The target was threonylcarbamoyl-AMP synthase from an Actinomycetes bacterium.

Target sequence: MIEQGDGDNDLDIERAASLLRSDALVAFPTETVYGLGCNARSTTAISRLYAVKSRPTNHPVIVHLALDAPIDEWAVRVPDWANVLAQSFWPGPLTLVLPKRPDVLDALTGGHPSIGLRVPAQKVAQALLKSFGDGVAAPSANRFGRVSPTSASAVVAELGDEIDFVLDGGACSLGVESTIVDCTKVSPTILRPGGVTREEIISVLGSAVLVKNADGSTPAPGTLSTHYSPQARVVLTTANELSNSINSESRPDSKGKTHIGLLALADDLKYFDQTNSPEVMILNSPINVKQYARVLYESLRTADINNLAVVIAVLPPSSGLGEAVCDRLTRATGRANFGLKSEKIIL

Starting minibinder sequence: MLFLSKEEWLRILRPLQAAVVEVFEEYMNRTVEEKIRRMAEEGDPGYDPTGRDPDNEALYLSHEEDPIEDFLIELLAFVNAAIKFVESQ

This is the structural model for those sequences.
């Protein structure tokens, strides 16, 4: 069993910080997901992090900073509007991609000229970062390409024999990863939707914002893996098509055995009668999109714990935080259901 | 702004702003997977389409050179600035 600490215990936070200084790998909570952290100034620690994650060495990682840490130790040519975003949303679930300072390790960015920075809001993360006294490089604390962990127990289940310490700060309050904004161009561009919504960014900047979403495009030939995915196959549907989707995924040879997980807003399930659908397990029925985000990854992990063959997810409305939830669900499908997003044509 | 009122300029500029955003996003929806595939084909040892990482894809896409993308980004910057100027009148 891996060493674990309590995020409410100052000595356990100091233990985790001491381990980071010794080039150890420390999993820690944020408001979004658990991160697997290492000393961002140590090539040895970064190499070990990449090896544990099975992450290619040129795949960049996000550096997490304490509140009031100077970003000019990591980045240069920061646009004024990027500073406005930092002032408005840090600490919080926002990552800014900025031009990298030349003296920051290339291992953090895979040799690319930009760096992702974030000041997380979670109190345990901030206490750890403050105690460590420098930046912590941290991808999500899951195996590469898998569902991101939102609890310490999920981290232990995924990586428990390969890392040195897990700092338990409870379940993540948001459940989906940070918003990533490209700040290297003259117009702000969202590279990944997340906990800071597009609408919030537009409101703060007083200007329109672009979205450049890799998984919002047509499937690439030869792609065999998915992101944010459980072992179960993920199928997307709408409330109106739910019955058809259940019928399509029901196995005639299952003899009524439960093999379908169902994830949907409670309002989208108001006419669903589980007693007439023994093949279905309701994984979660959040009451709003904020709760949907919070339970998304836990629900997908629950499907695998129960060895379900398929998860049927009813898409929430795609505005606000729903944009992030829909993005993660789409990526989880391996693009089999991507046709739901391909209705507009480039003019 | 000598010949149009504030409101008349905004009636032109705001639909233009929305159109630039829509064209950019439709362009990305059609091209981003091809950009990712090209990165793999060019022998980028860090880019593996079978083990794609959304953080990595976001950061890689910030480095990709695309003159159509760059034009739309700069056009939006111009339109955003024009709207702010008109609103300040």
């Amino acid at each position: 069993m891996i060493e674990q600490g309590d995020g409410d215990n100052d000595l356990d936070i100091e233990r985790a910080a001491s381990l980071l200084r010794s080039d150890a790998l420390v999993a820690f909570p944020t408001e979004t997901v658990y991160g697997l952290g290492c000393n961002a100034r140590s090539t040895t620690a970064i190499s070990r992090l990449y090896a544990v994650k099975s992450r290619p060495t040129n795949h960049p990682v996000i550096v997490h900073l304490a509140l009031d840490a100077p970003i000019d130790e990591w980045a240069v040519r920061v646009p004024d509007w990027a500073n406005v975003l930092a002032q408005s949303f840090w600490p919080g679930p926002l990552t800014l991609v900025l031009p990298k300072r030349p003296d920051v390790l290339d291992a953090l960015t895979g040799g690319h000229p930009s760096i992702g920075l974030r000041v997380p809001a979670q109190k345990v993360a901030q206490a750890l970062l403050k105690s460590f006294g420098d930046g912590v490089a941290a991808p999500s604390a899951n195996r590469f390409g898998r569902v991101s962990p939102t609890s310490a127990s999920a981290v232990v289940a995924e990586l428990g024999d390969e890392i040195d310490f897990v700092l338990d700060g409870g379940a993540c309050s948001l459940g989906v990863e940070s918003t990533i904004v490209d700040c290297t161009k003259v117009s702000p561009t969202i590279l990944r939707p997340g906990g800071v919504t597009r609408e919030e960014i537009i409101s703060v900047l007083g200007s329109a914002v672009l979205v450049k979403n890799a998984d919002g495009s047509t499937p690439a030939p030869g792609t065999l893996s998915t992101h944010y995915s459980p072992q179960a196959r993920v199928v997307l549907t709408t409330a109106n098509e739910l019955s058809n989707s259940i019928n399509s995924e029901s196995r005639p040879d299952s003899k009524g055995k439960t093999h379908i997980g169902l994830l949907a807003l409670a309002d989208d399930l108001k006419y669903f009668d589980q007693t007439n659908s023994p093949e279905v397990m309701i994984l979660n029925s959040p009451i709003n999109v904020k709760q949907y985000a919070r339970v998304l990854y836990e629900s997908l992990r629950t499907a695998d714990i129960n060895n379900l063959a398929v998860v049927i997810a009813v898409l929430p409305p795609s505005s606000g935080l729903g944009e992030a939830v829909c993005d993660r669900l789409t990526r989880a499908t391996g693009r089999a259901n991507f046709g739901l997003k391909s209705e507009k044509i480039i003019l | 702004m000598l010949f149009l009122s504030k409101e008349e300029w905004l009636r032109i500029l705001r639909p233009l702003q929305a159109a630039v955003v829509e064209v950019f996003e439709e362009y990305m929806n059609r091209t981003v997977e091809e950009k990712i595939r090209r990165m793999a084909e060019e022998g980028d040892p860090g880019y593996d389409p079978t083990g794609r990482d959304p953080d990595n894809e976001a950061l890689y896409l910030s480095h990709e050179e695309d003159p159509i993308e760059d034009f739309l980004i700069e056009l939006l910057a111009f339109v955003n600035a024009a709207i702010k100027f008109v609103e300040s009148q």

All structures and effects on binding described here were computed by a model that predicts and scores interfaces, and none was measured.

## Trial 1: E26Q/Y60W

In the starting binder, E26 on helix 1 lay against target I345, and Y60 on helix 2 against target H112. E26Q/Y60W left predicted binding about the same, so the starting design remained the baseline. Q26 made no stable contact, while W60 spread across target N58, H59, P60 and H112 and hydrogen-bonded to the N58 backbone. The gain at one site may have offset the loss at the other.

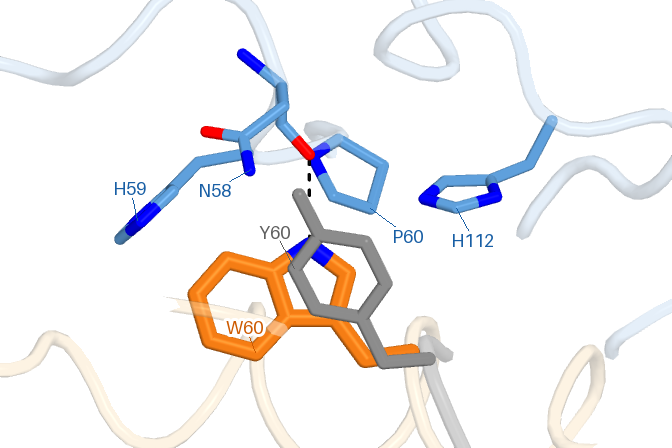
Y60W beside target N58, H59, P60 and H112, with the old side chain gray, the new one orange and target residues blue. Each close-up shows one of several predicted models, with close polar atoms joined by dashes; some don't hold up in repeat predictions, and the text doesn't count them.

## Trial 2: F24A/L59M

Binder F24 on helix 1 covered target T189, L210 and K212, and L59 on helix 2 touched target P60 and V97. F24A/L59M was predicted to strengthen binding and became the baseline. A24 kept only L210, but binder M28 now reached L210 too, and V32 reached target K212. The flexible M59 added target H112, S114 and I115. Removing the ring may have let helix 1 settle more favorably, though neither edit was tested alone.

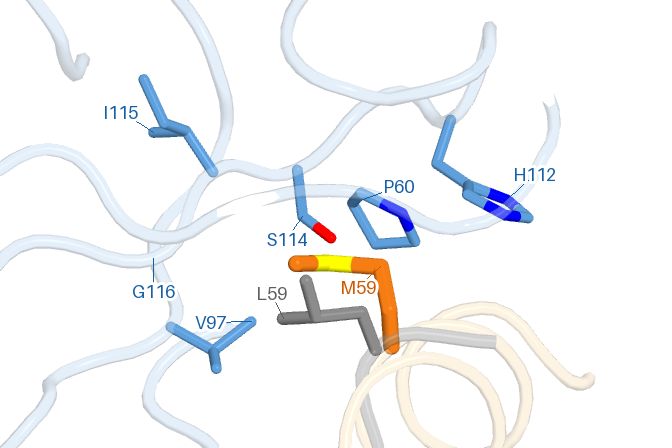
L59M among target P60, V97, H112, S114 and I115.

## Trial 3: G46D/L76D

The backbone of binder loop residue G46 hydrogen-bonded to target N58, and L76 on helix 3 rested on target A208 and L210. By the score, G46D/L76D was far inferior to the baseline. D46 had no lasting contact, and D76 retained only L210. A carboxylate is costly to bury against nonpolar side chains, and replacing glycine restricts a loop, so either edit could have been responsible.

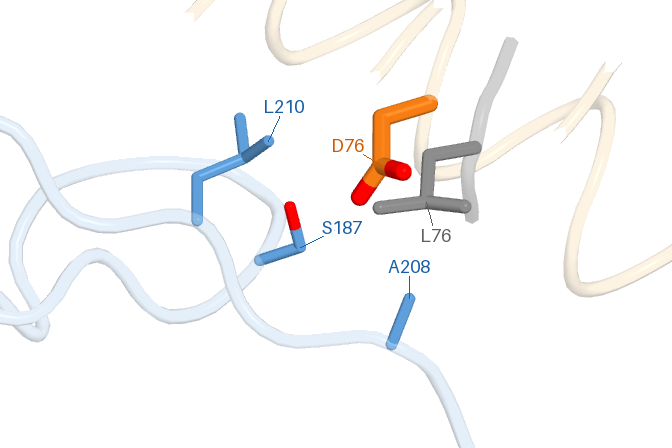
L76D near target S187, A208 and L210.

## Trial 4: P54L/N80Q

Binder P54, in the loop before helix 2, contacted target H227, Y228 and R331. N80 on helix 3 touched target S207 and hydrogen-bonded to the A208 backbone. P54L/N80Q scored about level with the baseline and was not kept. L54 traded H227 for target R192 and R328, and Q80 preserved the hydrogen bond. Both replacements apparently did much the same job as the originals.

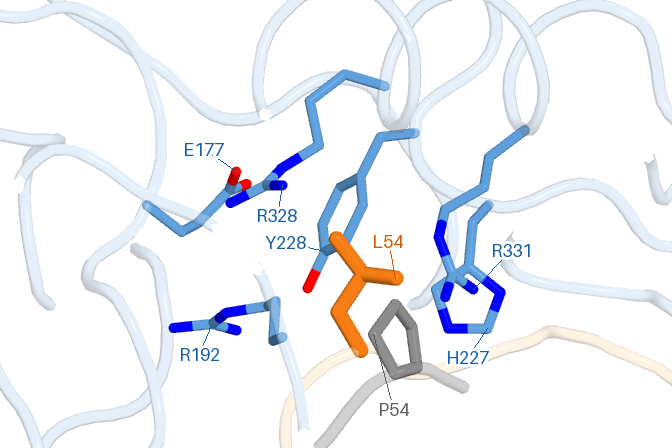
P54L with target R192, H227, Y228, R328 and R331.

## Trial 5: M59V/E74L

Binder M59 touched target P60, V97, H112, S114 and I115, whereas E74 on helix 3 only grazed target V186. Predicted binding was essentially unchanged by M59V/E74L, and the baseline stood. L74 remained peripheral, and V59 kept only P60. Methionine's wider reach thus seemed dispensable, although new contacts from binder M28 to target T189 and from N29 to target N213 may have compensated.

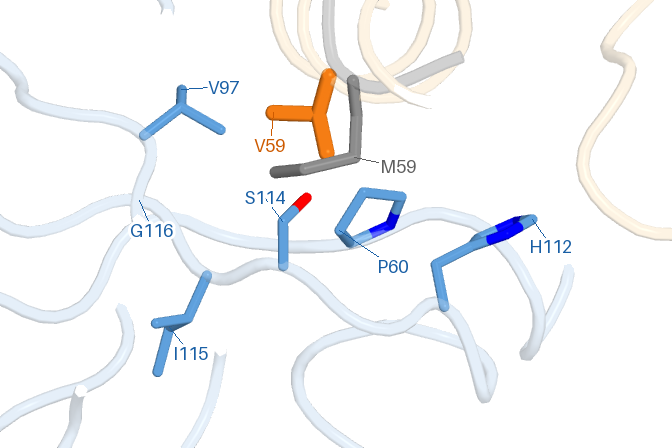
M59V facing target P60, V97, H112, S114 and I115.

## Trial 6: N56D/H63F

On binder helix 2, N56 sat against target H59 and P60 and hydrogen-bonded to H112. Binder H63 hydrogen-bonded to target H112 and S114 and touched P113. N56D/H63F proved superior by the score and was carried forward. The binder shifted, D56 formed a salt bridge with target R55, and F63 lay against target P60 and H112. Pairing an acid with the arginine was a plausible source of the gain, but it could not be separated from the new ring or the movement.

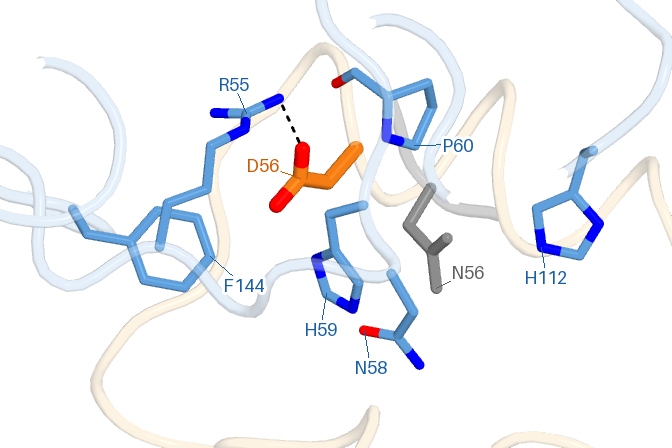
N56D near target R55, H59, P60 and H112.

## Trial 7: Y47F/E57W

Binder loop residue Y47 had no consistent partner, while E57 on helix 2 hydrogen-bonded to target H227 and formed a salt bridge with R331. Y47F/E57W made no appreciable difference to predicted binding and was set aside. F47 stayed free, and W57 merely brushed R331. The binder moved, bringing I36 onto target T218 and P54 onto target E177 and R328, which perhaps made up for the lost polar bonds.

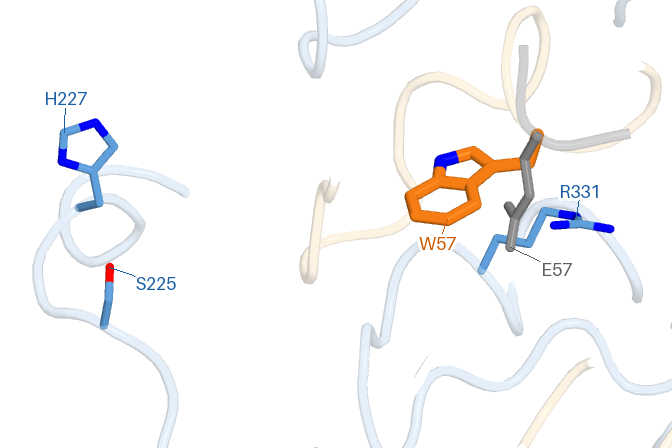
E57W beside target S225, H227 and R331.

## Trial 8: G51F/D53W

In the binder loop, G51 skimmed target F144 and G145, and D53 formed salt bridges with target K53 and R55. With G51F/D53W the score stayed about where it was, and the baseline was retained. In a shifted pose, F51 met G145, and W53 lay among target R146, V147, Y297, L300 and A332. Binder D55 picked up a salt bridge to target R55. The loop appeared able to exchange some charge pairing for aromatic packing without net benefit.

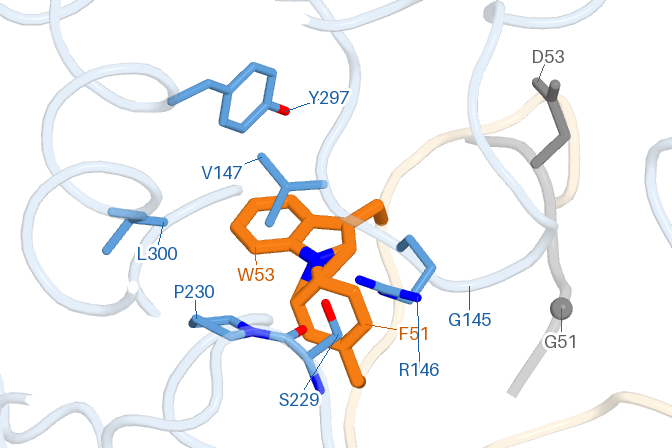
D53W and G51F near target G145, R146, V147, Y297 and L300, with the old binder laid onto the new pose.

## Trial 9: V21I/R37E

On binder helix 1, V21 touched target L210, and R37 had no regular contact. V21I/R37E was predicted to weaken binding and was dropped. I21 still touched L210 and E37 remained unengaged, but binder M28 lost its contact with L210. Crowding or the charge reversal may have mattered, but the contacts gave no clear explanation.

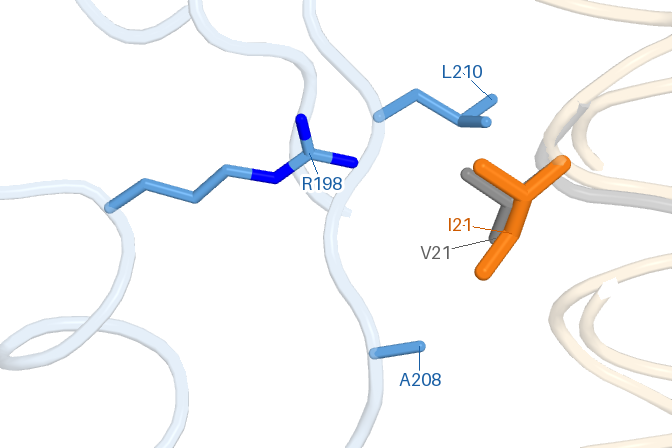
V21I near target R198, A208 and L210.

## Trial 10: A24M/E25K/Y47E

Binder A24 touched target L210, and Y47 lacked a stable contact. Binder E25 formed a salt bridge with target R198, hydrogen-bonded to the V211 backbone and lay against L210 and V211. A24M/E25K/Y47E was predicted to weaken binding greatly, leaving the baseline in place. The binder shifted, and K25 lost all those interactions, only grazing target D215 and S217. M24 kept L210 and E47 reached target P56, while binder M28 came off target T189 and L210. Repulsion between lysine and R198 was a likely cause, possibly compounded by the bulk at position 24.

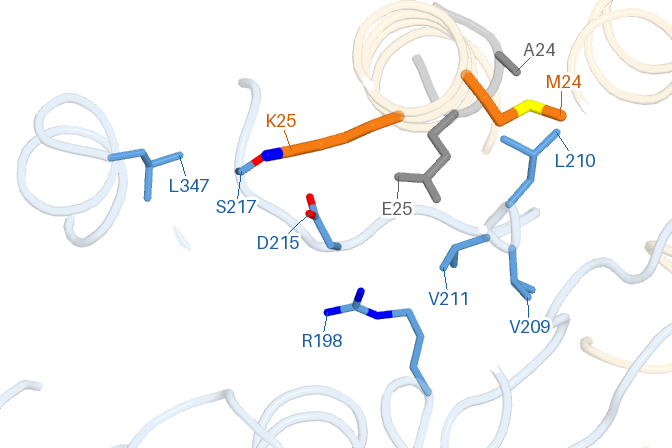
E25K and A24M with target R198, L210, V211, D215 and S217.

## Trial 11: A24P/A58G/E74D

Binder A24 rested on target L210 and A58 on target L191, while E74 was only just in reach of target V186. A24P/A58G/E74D came out far inferior by the score and was discarded. P24 still met L210 and D74 stayed marginal, but G58 had only faint contact with target I180, L191 and R192. Binder M28 again lost T189 and L210. Proline and glycine both tend to destabilize helices, so disruption of helices 1 and 2 probably contributed, along with the missing methyl group against L191.

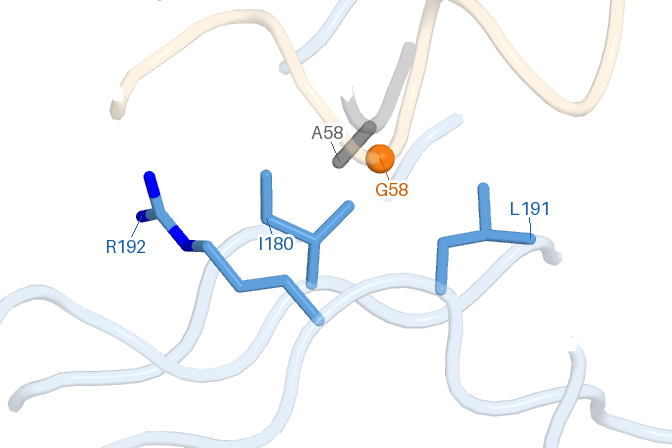
A58G opposite target I180, L191 and R192.

## Trial 12: P49H/N80Y

Binder loop residue P49 lightly touched target T226, and N80 contacted target S207 and hydrogen-bonded to the A208 backbone. P49H/N80Y brought a large predicted weakening of binding and was not adopted. H49 scarcely reached target S225. Y80 kept S207 but bonded to the target L205 backbone in place of A208. Since glutamine had preserved the A208 bond and been tolerated, this site may prefer an amide to a bulky ring. Losing proline's rigidity in the loop could also have hurt.

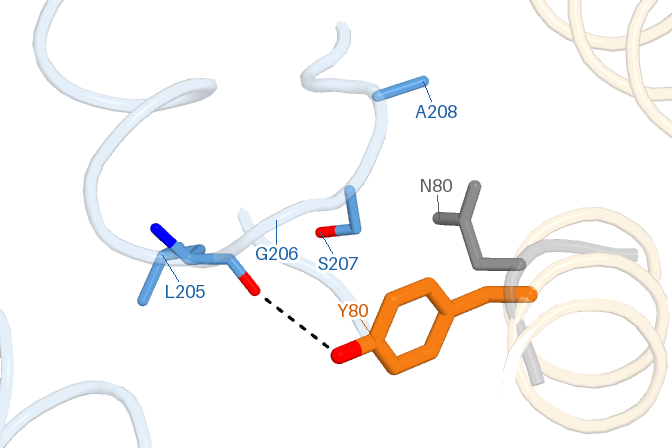
N80Y alongside target L205, G206, S207 and A208.

## Trial 13: E25D/Y47W

Binder E25 paired with target R198, bonded to the V211 backbone and touched L210 and V211, while Y47 had no fixed partner. The score placed E25D/Y47W as inferior to the baseline, which was kept. D25 retained both polar interactions but lost the packing, and W47 found no stable contact. This suggested that glutamate's extra methylene mattered as well as its charge, although an effect of W47 could not be excluded.

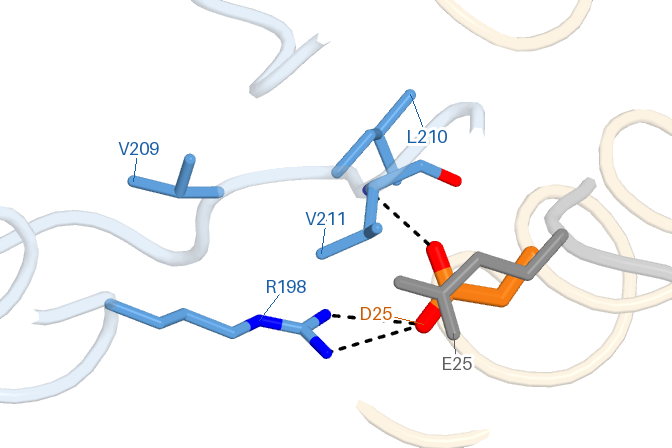
E25D with target R198, L210 and V211.

## Trial 14: Q17V/D70W

Binder Q17 on helix 1 lay against target A208, and D70 on helix 3 formed a salt bridge with target K185. Binding was predicted to weaken with Q17V/D70W, so neither edit was kept. V17 and W70 made only glancing contact with those partners. Valine was probably too short to reach well, and tryptophan could not replace the charge pair.

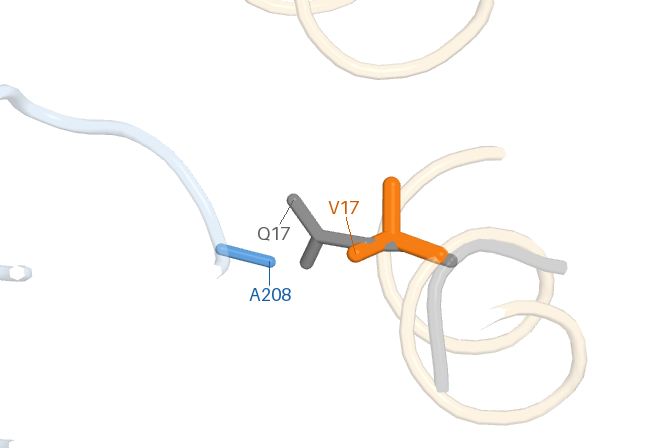
Q17V next to target A208.

## Trial 15: T31R/E33D/F63H

Neither T31 nor E33 on binder helix 1 held a stable contact in the baseline, and F63 lay against target P60 and H112. T31R/E33D/F63H was predicted to strengthen binding and became the baseline. The binder shifted, and D33 hydrogen-bonded to the target backbone from D215 through T218 and to the S217 side chain. The restored H63 kept both contacts and added a hydrogen bond from its backbone to H112. R31 sat near the like charge of target K212, as D33 did near D215. The short carboxylate's hold on the target loop may have outweighed those repulsions, though no edit was isolated.

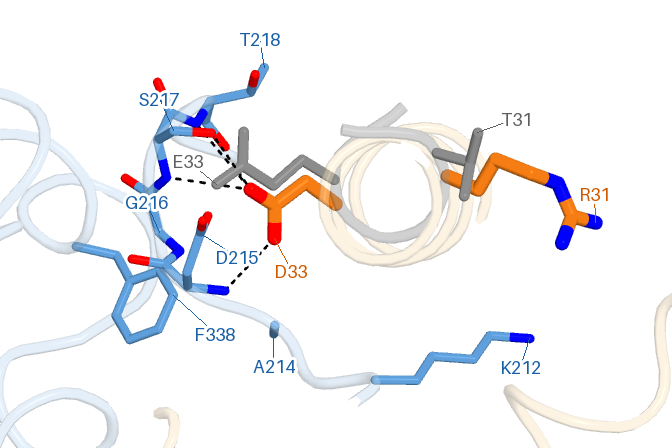
E33D and T31R beside target K212 and the loop from A214 to T218.

## The resulting design and the target's preferences

The design from trial 15 was the best overall, far superior to the start by the score, with a confidently predicted interface. It carried F24A/T31R/E33D/N56D/L59M, and position 63 had returned to histidine.

Final sequence: MLFLSKEEWLRILRPLQAAVVEVAEEYMNRRVDEKIRRMAEEGDPGYDPTGRDPDDEAMYLSHEEDPIEDFLIELLAFVNAAIKFVESQ

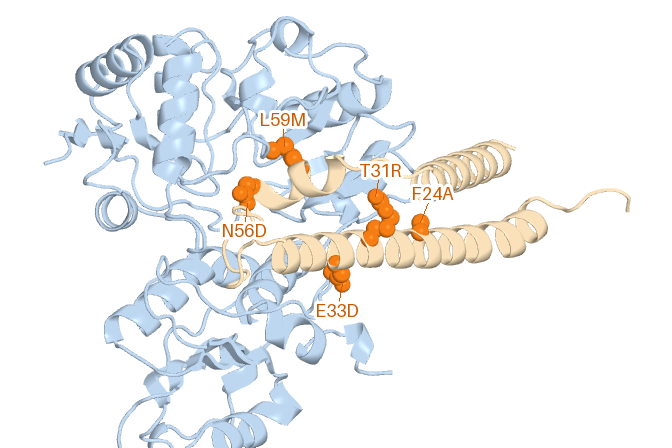
The whole final complex, with the target pale blue, the binder pale orange and side chains that differ from the start as orange spheres.

Because edits always came in groups, the preferences at single positions remained inferences. The predictions favored nonpolar cover for target L210, supplied by binder V21, a small A24, M28 and L76. They also favored alanine at binder position 58 against target L191. Position 59, beside target P60, accepted either methionine or valine, and position 63, beside target H112, either histidine or phenylalanine.

Around these contacts, the predictions favored binder acids facing target bases: E25 with R198, D56 with R55, and D70 with K185. Polar groups that met the target backbone also featured, notably binder D33 at the D215 to T218 loop and an amide at position 80 for A208. Binder positions 53, 54, 57 and 60 tolerated larger hydrophobic residues without a predicted gain.

The lower-scoring designs suggested avoiding a reversed charge or shorter acid at binder position 25, a charge at 76, and a bulky ring at 70 or 80. They also argued against proline or glycine in the contacting helices, and against extra bulk at 21 and 24, where helix 1 met target L210.